The target was an RnfH family protein from Undibacterium. Its site combined a helical face with neighbouring strands and loops, and the binder was a nanobody of 125 residues.

Target sequence: MDKQFMQRIKIELCYALPNASPVLIPLLVESGTKPQQVMAYLSAPQLNDVQSLLQNHSVWAVFGKKKNADYCLLEGDRLELCRPLIADPMSARRLRAKREHKSGKM

Starting nanobody, numbered sequentially along the chain: EVQLVESGGGLVQPGGSLRLSCAASGVTFPILIVGWFRQAPGKGREFVATHVKLRTVERTNYADSVKGRFTISRDNAGNSVYLQMNSLRAEDTAVYYCLFILLGTGGDPNPYFYWGQGTQVTVSS

Folding the sequences together gives this model.
Amino acid sequence: MDKQFMQRIKIELCYALPNASPVLIPLLVESGTKPQQVMAYLSAPQLNDVQSLLQNHSVWAVFGKKKNADYCLLEGDRLELCRPLIADPMSARRLRAKREHKSGKM
Amino acid sequence: EVQLVESGGGLVQPGGSLRLSCAASGVTFPILIVGWFRQAPGKGREFVATHVKLRTVERTNYADSVKGRFTISRDNAGNSVYLQMNSLRAEDTAVYYCLFILLGTGGDPNPYFYWGQGTQVTVSS
Repeated sequence: MDKQFMQRIKIELCYALPNASPVLIPLLVESGTKPQQVMAYLSAPQLNDVQSLLQNHSVWAVFGKKKNADYCLLEGDRLELCRPLIADPMSARRLRAKREHKSGKM
Repeated sequence: EVQLVESGGGLVQPGGSLRLSCAASGVTFPILIVGWFRQAPGKGREFVATHVKLRTVERTNYADSVKGRFTISRDNAGNSVYLQMNSLRAEDTAVYYCLFILLGTGGDPNPYFYWGQGTQVTVSS
């Protein structure tokens, strides 16, 4: 019998808005979930916070270590939004271009 | 290149209705979230509504100020999102922007954000 299972794992999401204390959110997500897909599990206020941080150069990390797009979260992972250290203008330009890929409002 | 075309804005009296549309072309990555944000004169861009789809997860989210009056929907056959706005109020006056959030690929875990150019909604008696 072909039975499909979507096993759930527990993770924590951590971020801080500018000049605010860190927010720690426990989440139950489907196994195989990747960092950017965690946005699907957020409430409206949390999603608004996270999208704002991402558009202001924050990047995903797990226990402080940056992960690539193919990383699958594991039980007990702490997923963090961290501000990158922008050391040169080219890096800042690449980050802004990625976030501002939109029609009419560049 | 992804392009978003918004339509459906206009001038309406309080209590009236409008339906916004946003059609995306050039989409080559999976769409995680579609939604609507708005920006009133002199204010920041604020969340209005989103539709989220990821595997078994499908849900809508609304700002408290629009719950029960606005309905987001999505064309399952295409890359379009809609916002039905009923019982409009003066405080709903704003430029409305659609947002598509697409999953990134390769070594970059960050998603792609695409914003429409905006469509004006004016609620005035």

At the outset, the binder's CDR2 loop lay against target Glu30, Gln37, Ala40 and Tyr41, while CDR3 reached across target Gln36, Leu54, Trp60 and Ala69. All structures and shifts in binding were computed, and none was checked by experiment. Each trial modified the incumbent, the best design up to that point.

## Trial 1: L54I

With L54I, predicted affinity fell far below that of the starting design. Binder Leu54 had rested on target Gln37 and Ala40. Isoleucine branches closer to the backbone and may have fitted poorly, but the variant could not be placed reliably.

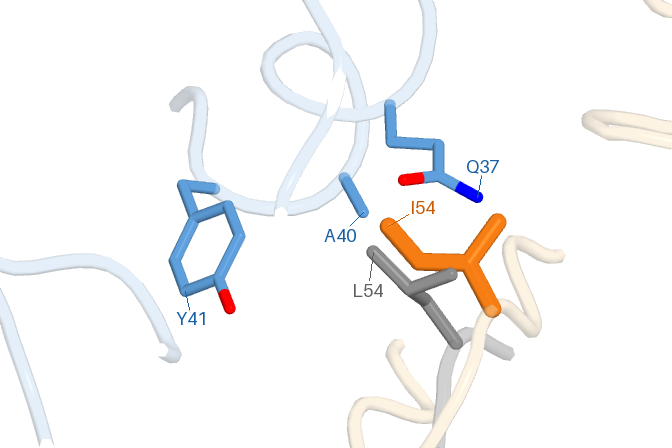
L54I beside target Gln37, Ala40 and Tyr41, with the old side chain gray, the new one orange and target residues blue. The close-ups each come from a single predicted structure, whose polar contacts are dashed; the text counts only contacts that most of the models share.

## Trial 2: P109R

The binding prediction for P109R was a large loss. Binder Pro109 had nestled against target Trp60 and Asn68. No trustworthy complex emerged with arginine, whose long, charged side chain was perhaps too large for this spot.

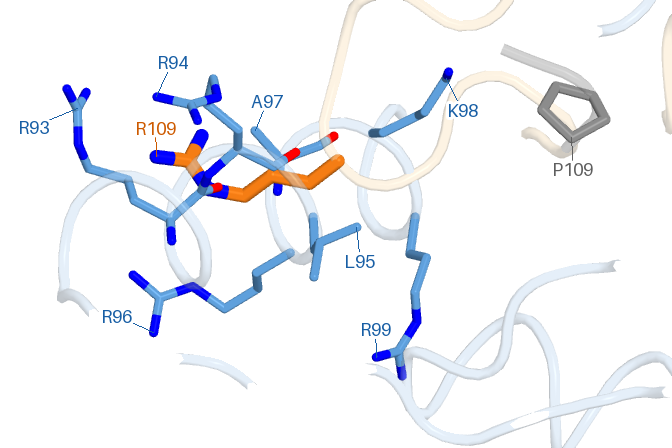
P109R, laid onto the earlier design's pose, with target residues Arg93 through Arg99.

## Trial 3: V57I

V57I appeared to help modelled binding, and the variant became the incumbent. Both side chains lay against target Tyr41, and isoleucine's extra carbon may have covered the ring better. Elsewhere, binder Asn110 gained contact with target Val59.

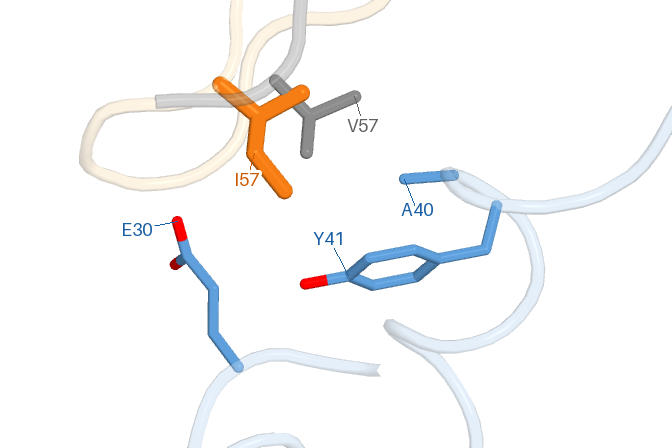
V57I with target Glu30, Ala40 and Tyr41.

## Trial 4: T56S

T56S raised predicted affinity over the incumbent and was kept. Binder Thr56 had hydrogen-bonded to target Glu30, which serine only grazed. Binder Pro109 gained contact with target Lys66, while binder Arg55 lost its hydrogen bond to target Gln37. These contacts did not readily explain the gain.

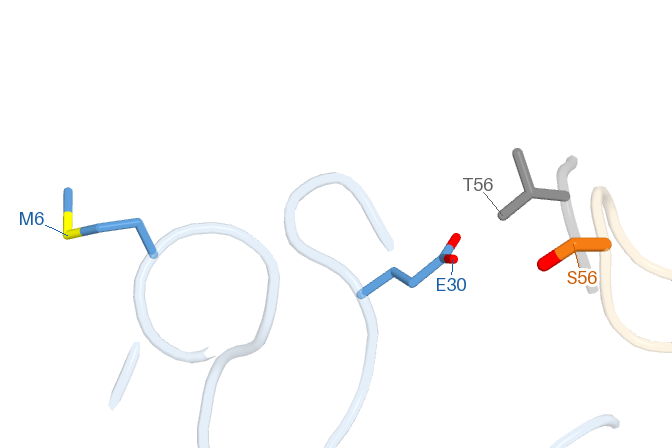
T56S with target Met6 and Glu30.

## Trial 5: G104A, P109S and N110G

The prediction for G104A, P109S and N110G together was a gain in binding, and all were carried forward. Binder Ala104 preserved a backbone hydrogen bond to target Gln36. Binder Ser109 exchanged proline's packing for a hydrogen bond to the backbone of target Trp60. Binder Gly110 bonded to that same residue through its own backbone, giving up asparagine's contacts with target Ser58 and Val59.

New backbone hydrogen bonds also joined binder Gly106 to target Asp70 and binder Asp108 to target Ala69. The loop may have settled more closely, though no single change could be credited.

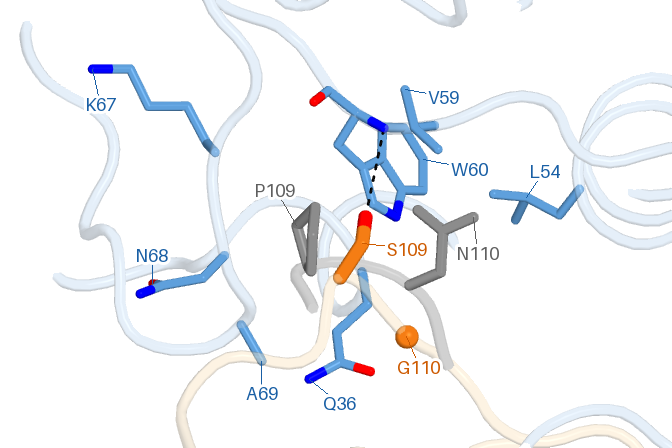
P109S and N110G with target residues including Val59, Trp60, Lys67 and Ala69.

## Trial 6: F113Y

F113Y appeared to hurt modelled binding badly. Like phenylalanine, tyrosine lay against target Gln51, Leu54 and Gln55, but hydrogen bonds from binder Arg55 to target Tyr41 and binder Trp115 to target Gln55 disappeared. The added hydroxyl may have been hard to accommodate.

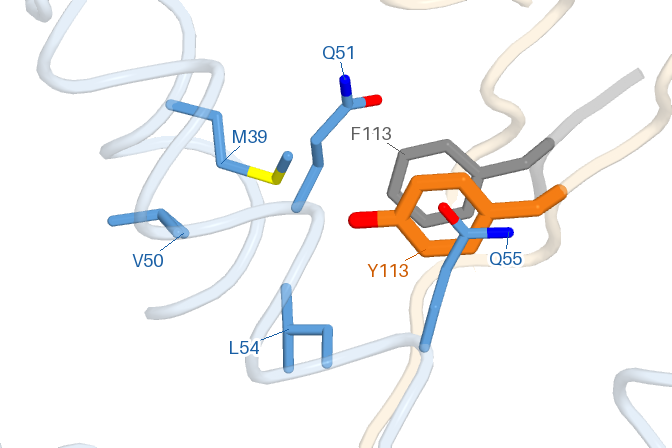
F113Y with target Met39, Val50, Gln51, Leu54 and Gln55.

## Trial 7: L32V, R55S and D108Q

Combining L32V, R55S and D108Q sharply lowered predicted affinity. Binder Leu32 had touched target Met39, binder Arg55 had formed a salt bridge with target Glu30, and binder Asp108 had bonded to target Ala69 backbone to backbone. The variant had no dependable placement. Removing the salt bridge was a plausible cause, but was not tested alone.

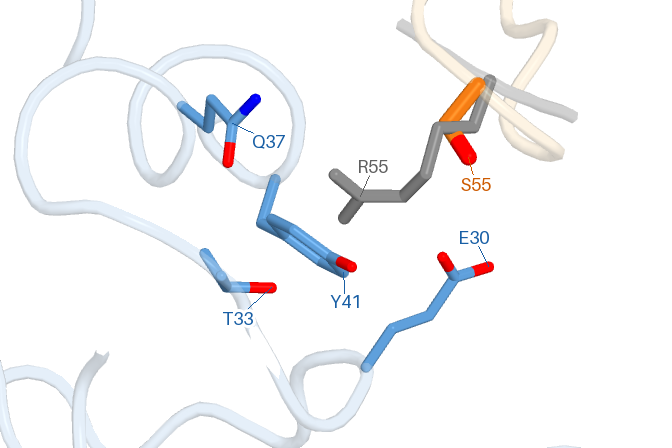
R55S with target Glu30, Thr33, Gln37 and Tyr41.

## Trial 8: R55Y, L102H and L103Q

The computed result for R55Y, L102H and L103Q was a large loss of binding. The binder shifted, and its Tyr55 hydrogen-bonded to target Gln37 in place of arginine's salt bridge. Binder His102 gained a backbone bond to target Gln36 as binder Ala104 lost its own. Binder Gln103 only skimmed target Gln36 and Gln37, where leucine had packed. Any of the changes could have contributed.

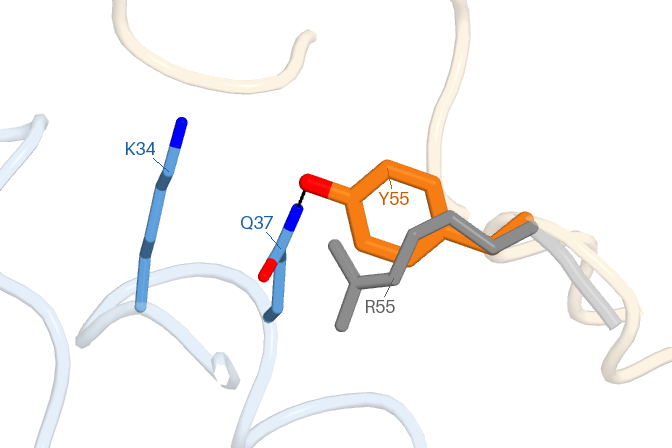
R55Y with target Lys34 and Gln37, the old binder laid onto the new pose.

## Trial 9: G110Y

G110Y seemed to weaken predicted binding greatly. Tyrosine reached target Leu54, Ser58, Val59 and Leu95 and hydrogen-bonded to the Ser58 backbone. However, glycine's bond to target Trp60 vanished, as did that from binder Trp115 to target Gln55. The added bulk may have distorted the loop.

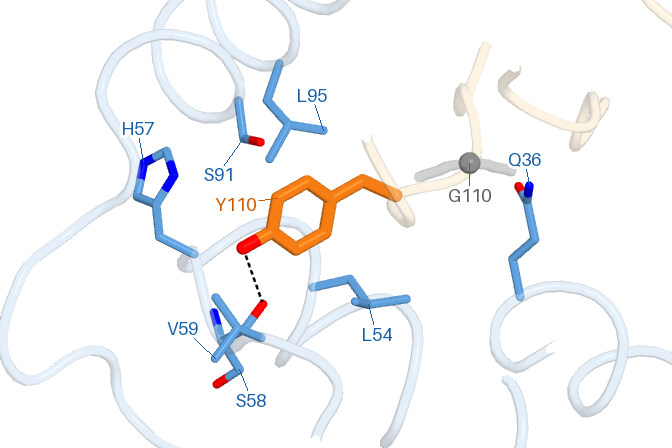
G110Y with target residues including Leu54, Ser58, Val59 and Leu95.

## Trial 10: F113A

With F113A, predicted affinity dropped far below the incumbent's. Alanine scarcely reached target Gln51 and Gln55 and lost target Leu54, and the binder shifted. The phenyl ring had probably anchored CDR3 on this helix.

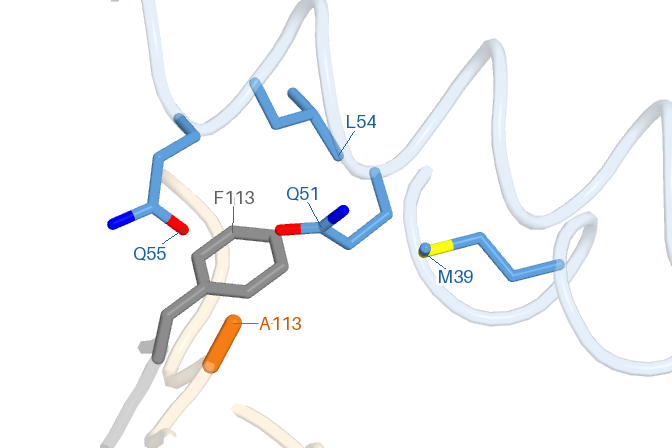
F113A with target Met39, Gln51, Leu54 and Gln55.

## Trial 11: L103P

The binding prediction for L103P was a heavy loss. Binder Leu103 had lain across target Gln36 and Gln37, whereas proline merely brushed Gln36. Binder Leu32 and Pro111 also lost contact with target Met39. Proline's shorter reach or constrained backbone may have been responsible.

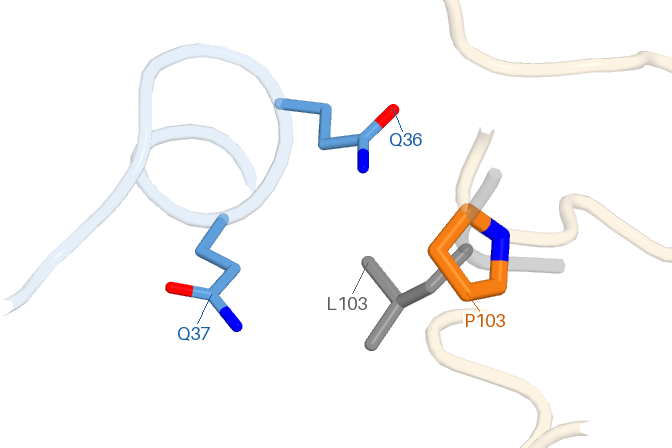
L103P with target Gln36 and Gln37.

## Trial 12: Y112F

Y112F appeared to hurt modelled binding. Neither side chain held a steady contact with the target, so direct contacts offered no explanation. Binder Leu32 and Ile33 lost their packing against target Met39, suggesting an indirect effect.

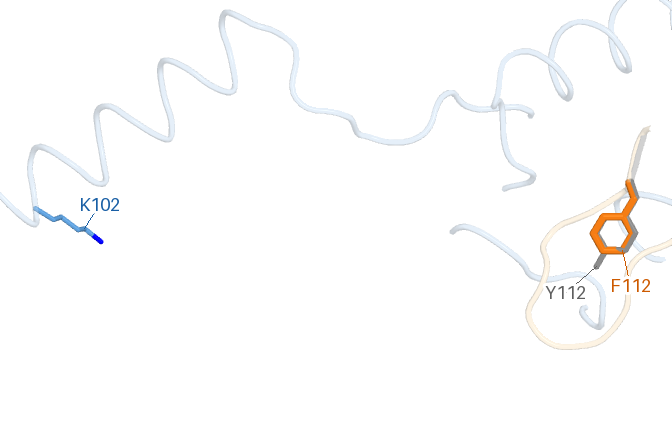
Y112F with target Lys102.

## Trial 13: G106V

G106V decreased predicted affinity relative to the incumbent. The backbone of binder Gly106 had hydrogen-bonded to target Ala69 and Asp70, but valine kept only a glancing contact with Asp70. Glycine permits backbone angles that valine resists, and the loop may have needed them.

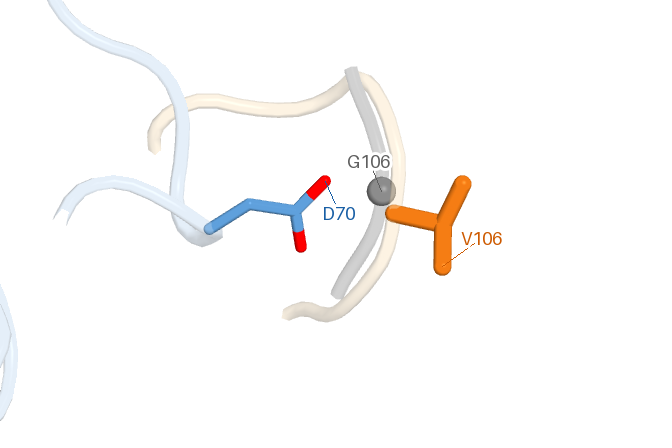
G106V with target Asp70.

## Trial 14: L103F

For L103F, the computed outcome was a large loss of binding. Leucine had fitted against target Gln36 and Gln37, whereas the variant yielded no reliable arrangement. The rigid aromatic ring was possibly too bulky.

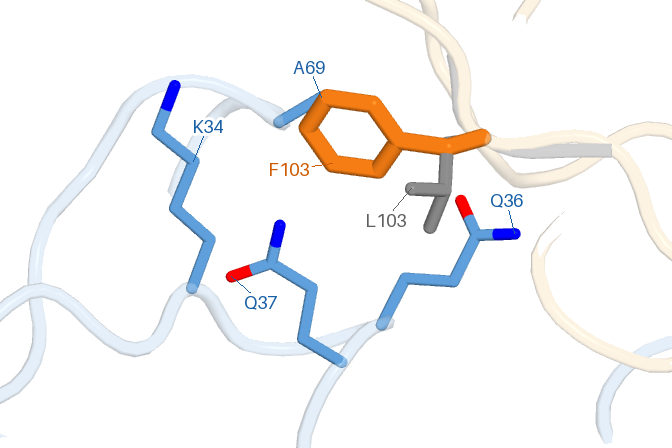
L103F with target Lys34, Gln36, Gln37 and Ala69.

## Trial 15: P111G

P111G seemed to damage predicted binding severely. Binder Pro111 had sat against target Gln36, Met39 and Leu54, while glycine made only faint contact with Gln36. Removing the ring probably cost both nonpolar surface and loop stiffness.

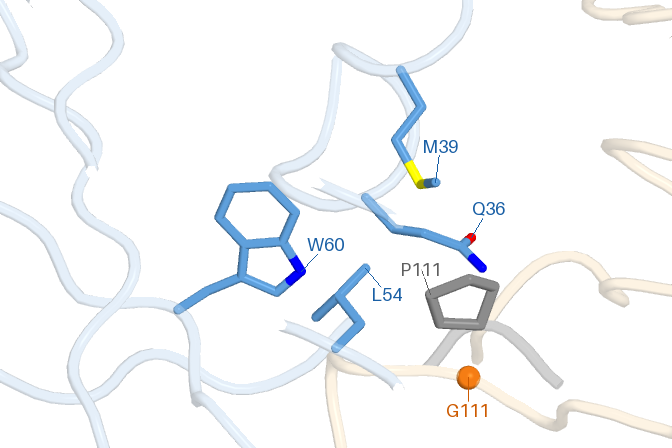
P111G with target Gln36, Met39, Leu54 and Trp60.

## Trial 16: L103I

L103I reduced predicted affinity steeply. Isoleucine retained leucine's contact with target Gln36 but not Gln37. Hydrogen bonds from binder Asp108 to target Ala69, and from binder Ser109 and Gly110 to target Trp60, were lost too. Moving the branch point apparently disturbed the loop further along.

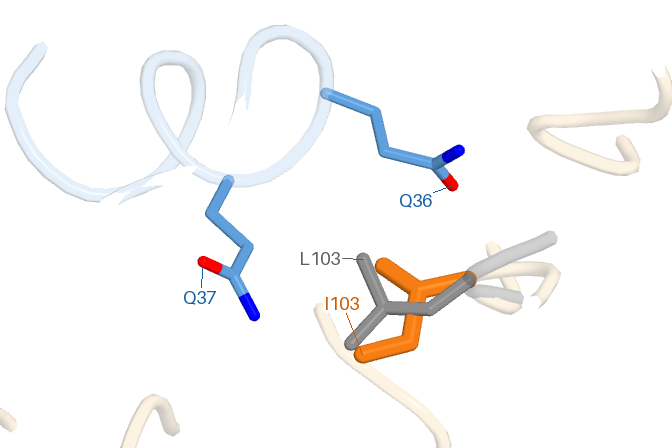
L103I with target Gln36 and Gln37.

## Trial 17: L54A

The binding prediction for L54A was a large loss. Alanine gave up leucine's contact with target Gln37 and hardly met target Ala40. Binder Arg55 traded its bond to target Tyr41 for bonds to the backbone of target Ser31 and Gly32. Together with L54I, this suggested that both leucine's size and its shape mattered.

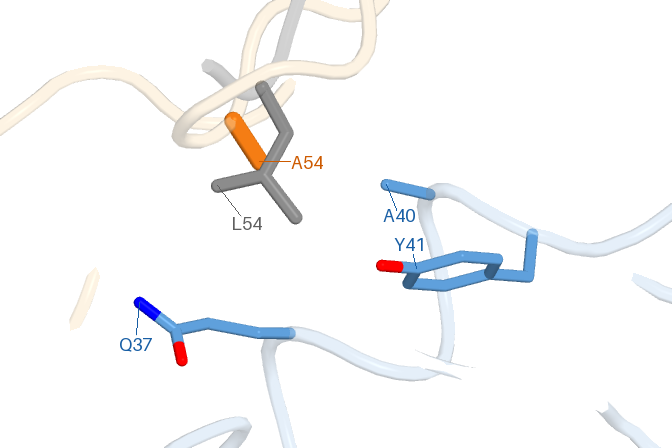
L54A with target Gln37, Ala40 and Tyr41.

## The resulting design

The best design was the incumbent from trial 5, carrying T56S, V57I, G104A, P109S and N110G. It was predicted to bind far better than the starting nanobody, with a confidently modelled interface.

Final sequence: EVQLVESGGGLVQPGGSLRLSCAASGVTFPILIVGWFRQAPGKGREFVATHVKLRSIERTNYADSVKGRFTISRDNAGNSVYLQMNSLRAEDTAVYYCLFILLATGGDSGPYFYWGQGTQVTVSS

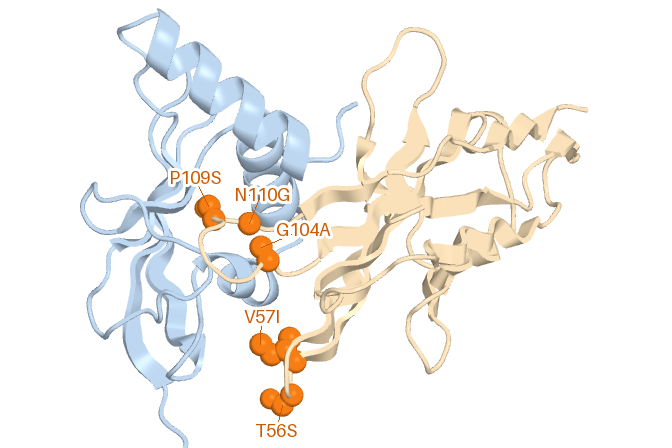
The final complex, with the target pale blue, the binder pale orange and the side chains that differ from the start as orange spheres.

On the target's helical face, the predictions favored closely fitted nonpolar side chains: binder Leu54 against target Gln37 and Ala40, binder Ile57 against target Tyr41, and binder Leu103 against target Gln36 and Gln37. Binder Pro111 and Phe113 supplied rings around target Leu54. Serine was preferred to threonine at binder position 56, and binder Arg55 paired with target Glu30, although it was never changed alone.

Along target Trp60, Ala69 and Asp70, the predictions favored a CDR3 stretch held by hydrogen bonds involving the backbone, with small residues at binder Gly106, Ser109 and Gly110. They argued against adding bulk there, reshaping binder Leu54 or Leu103, and removing the rings of binder Pro111 or Phe113. Even adding a hydroxyl to binder Phe113, or removing it from binder Tyr112, was disfavored.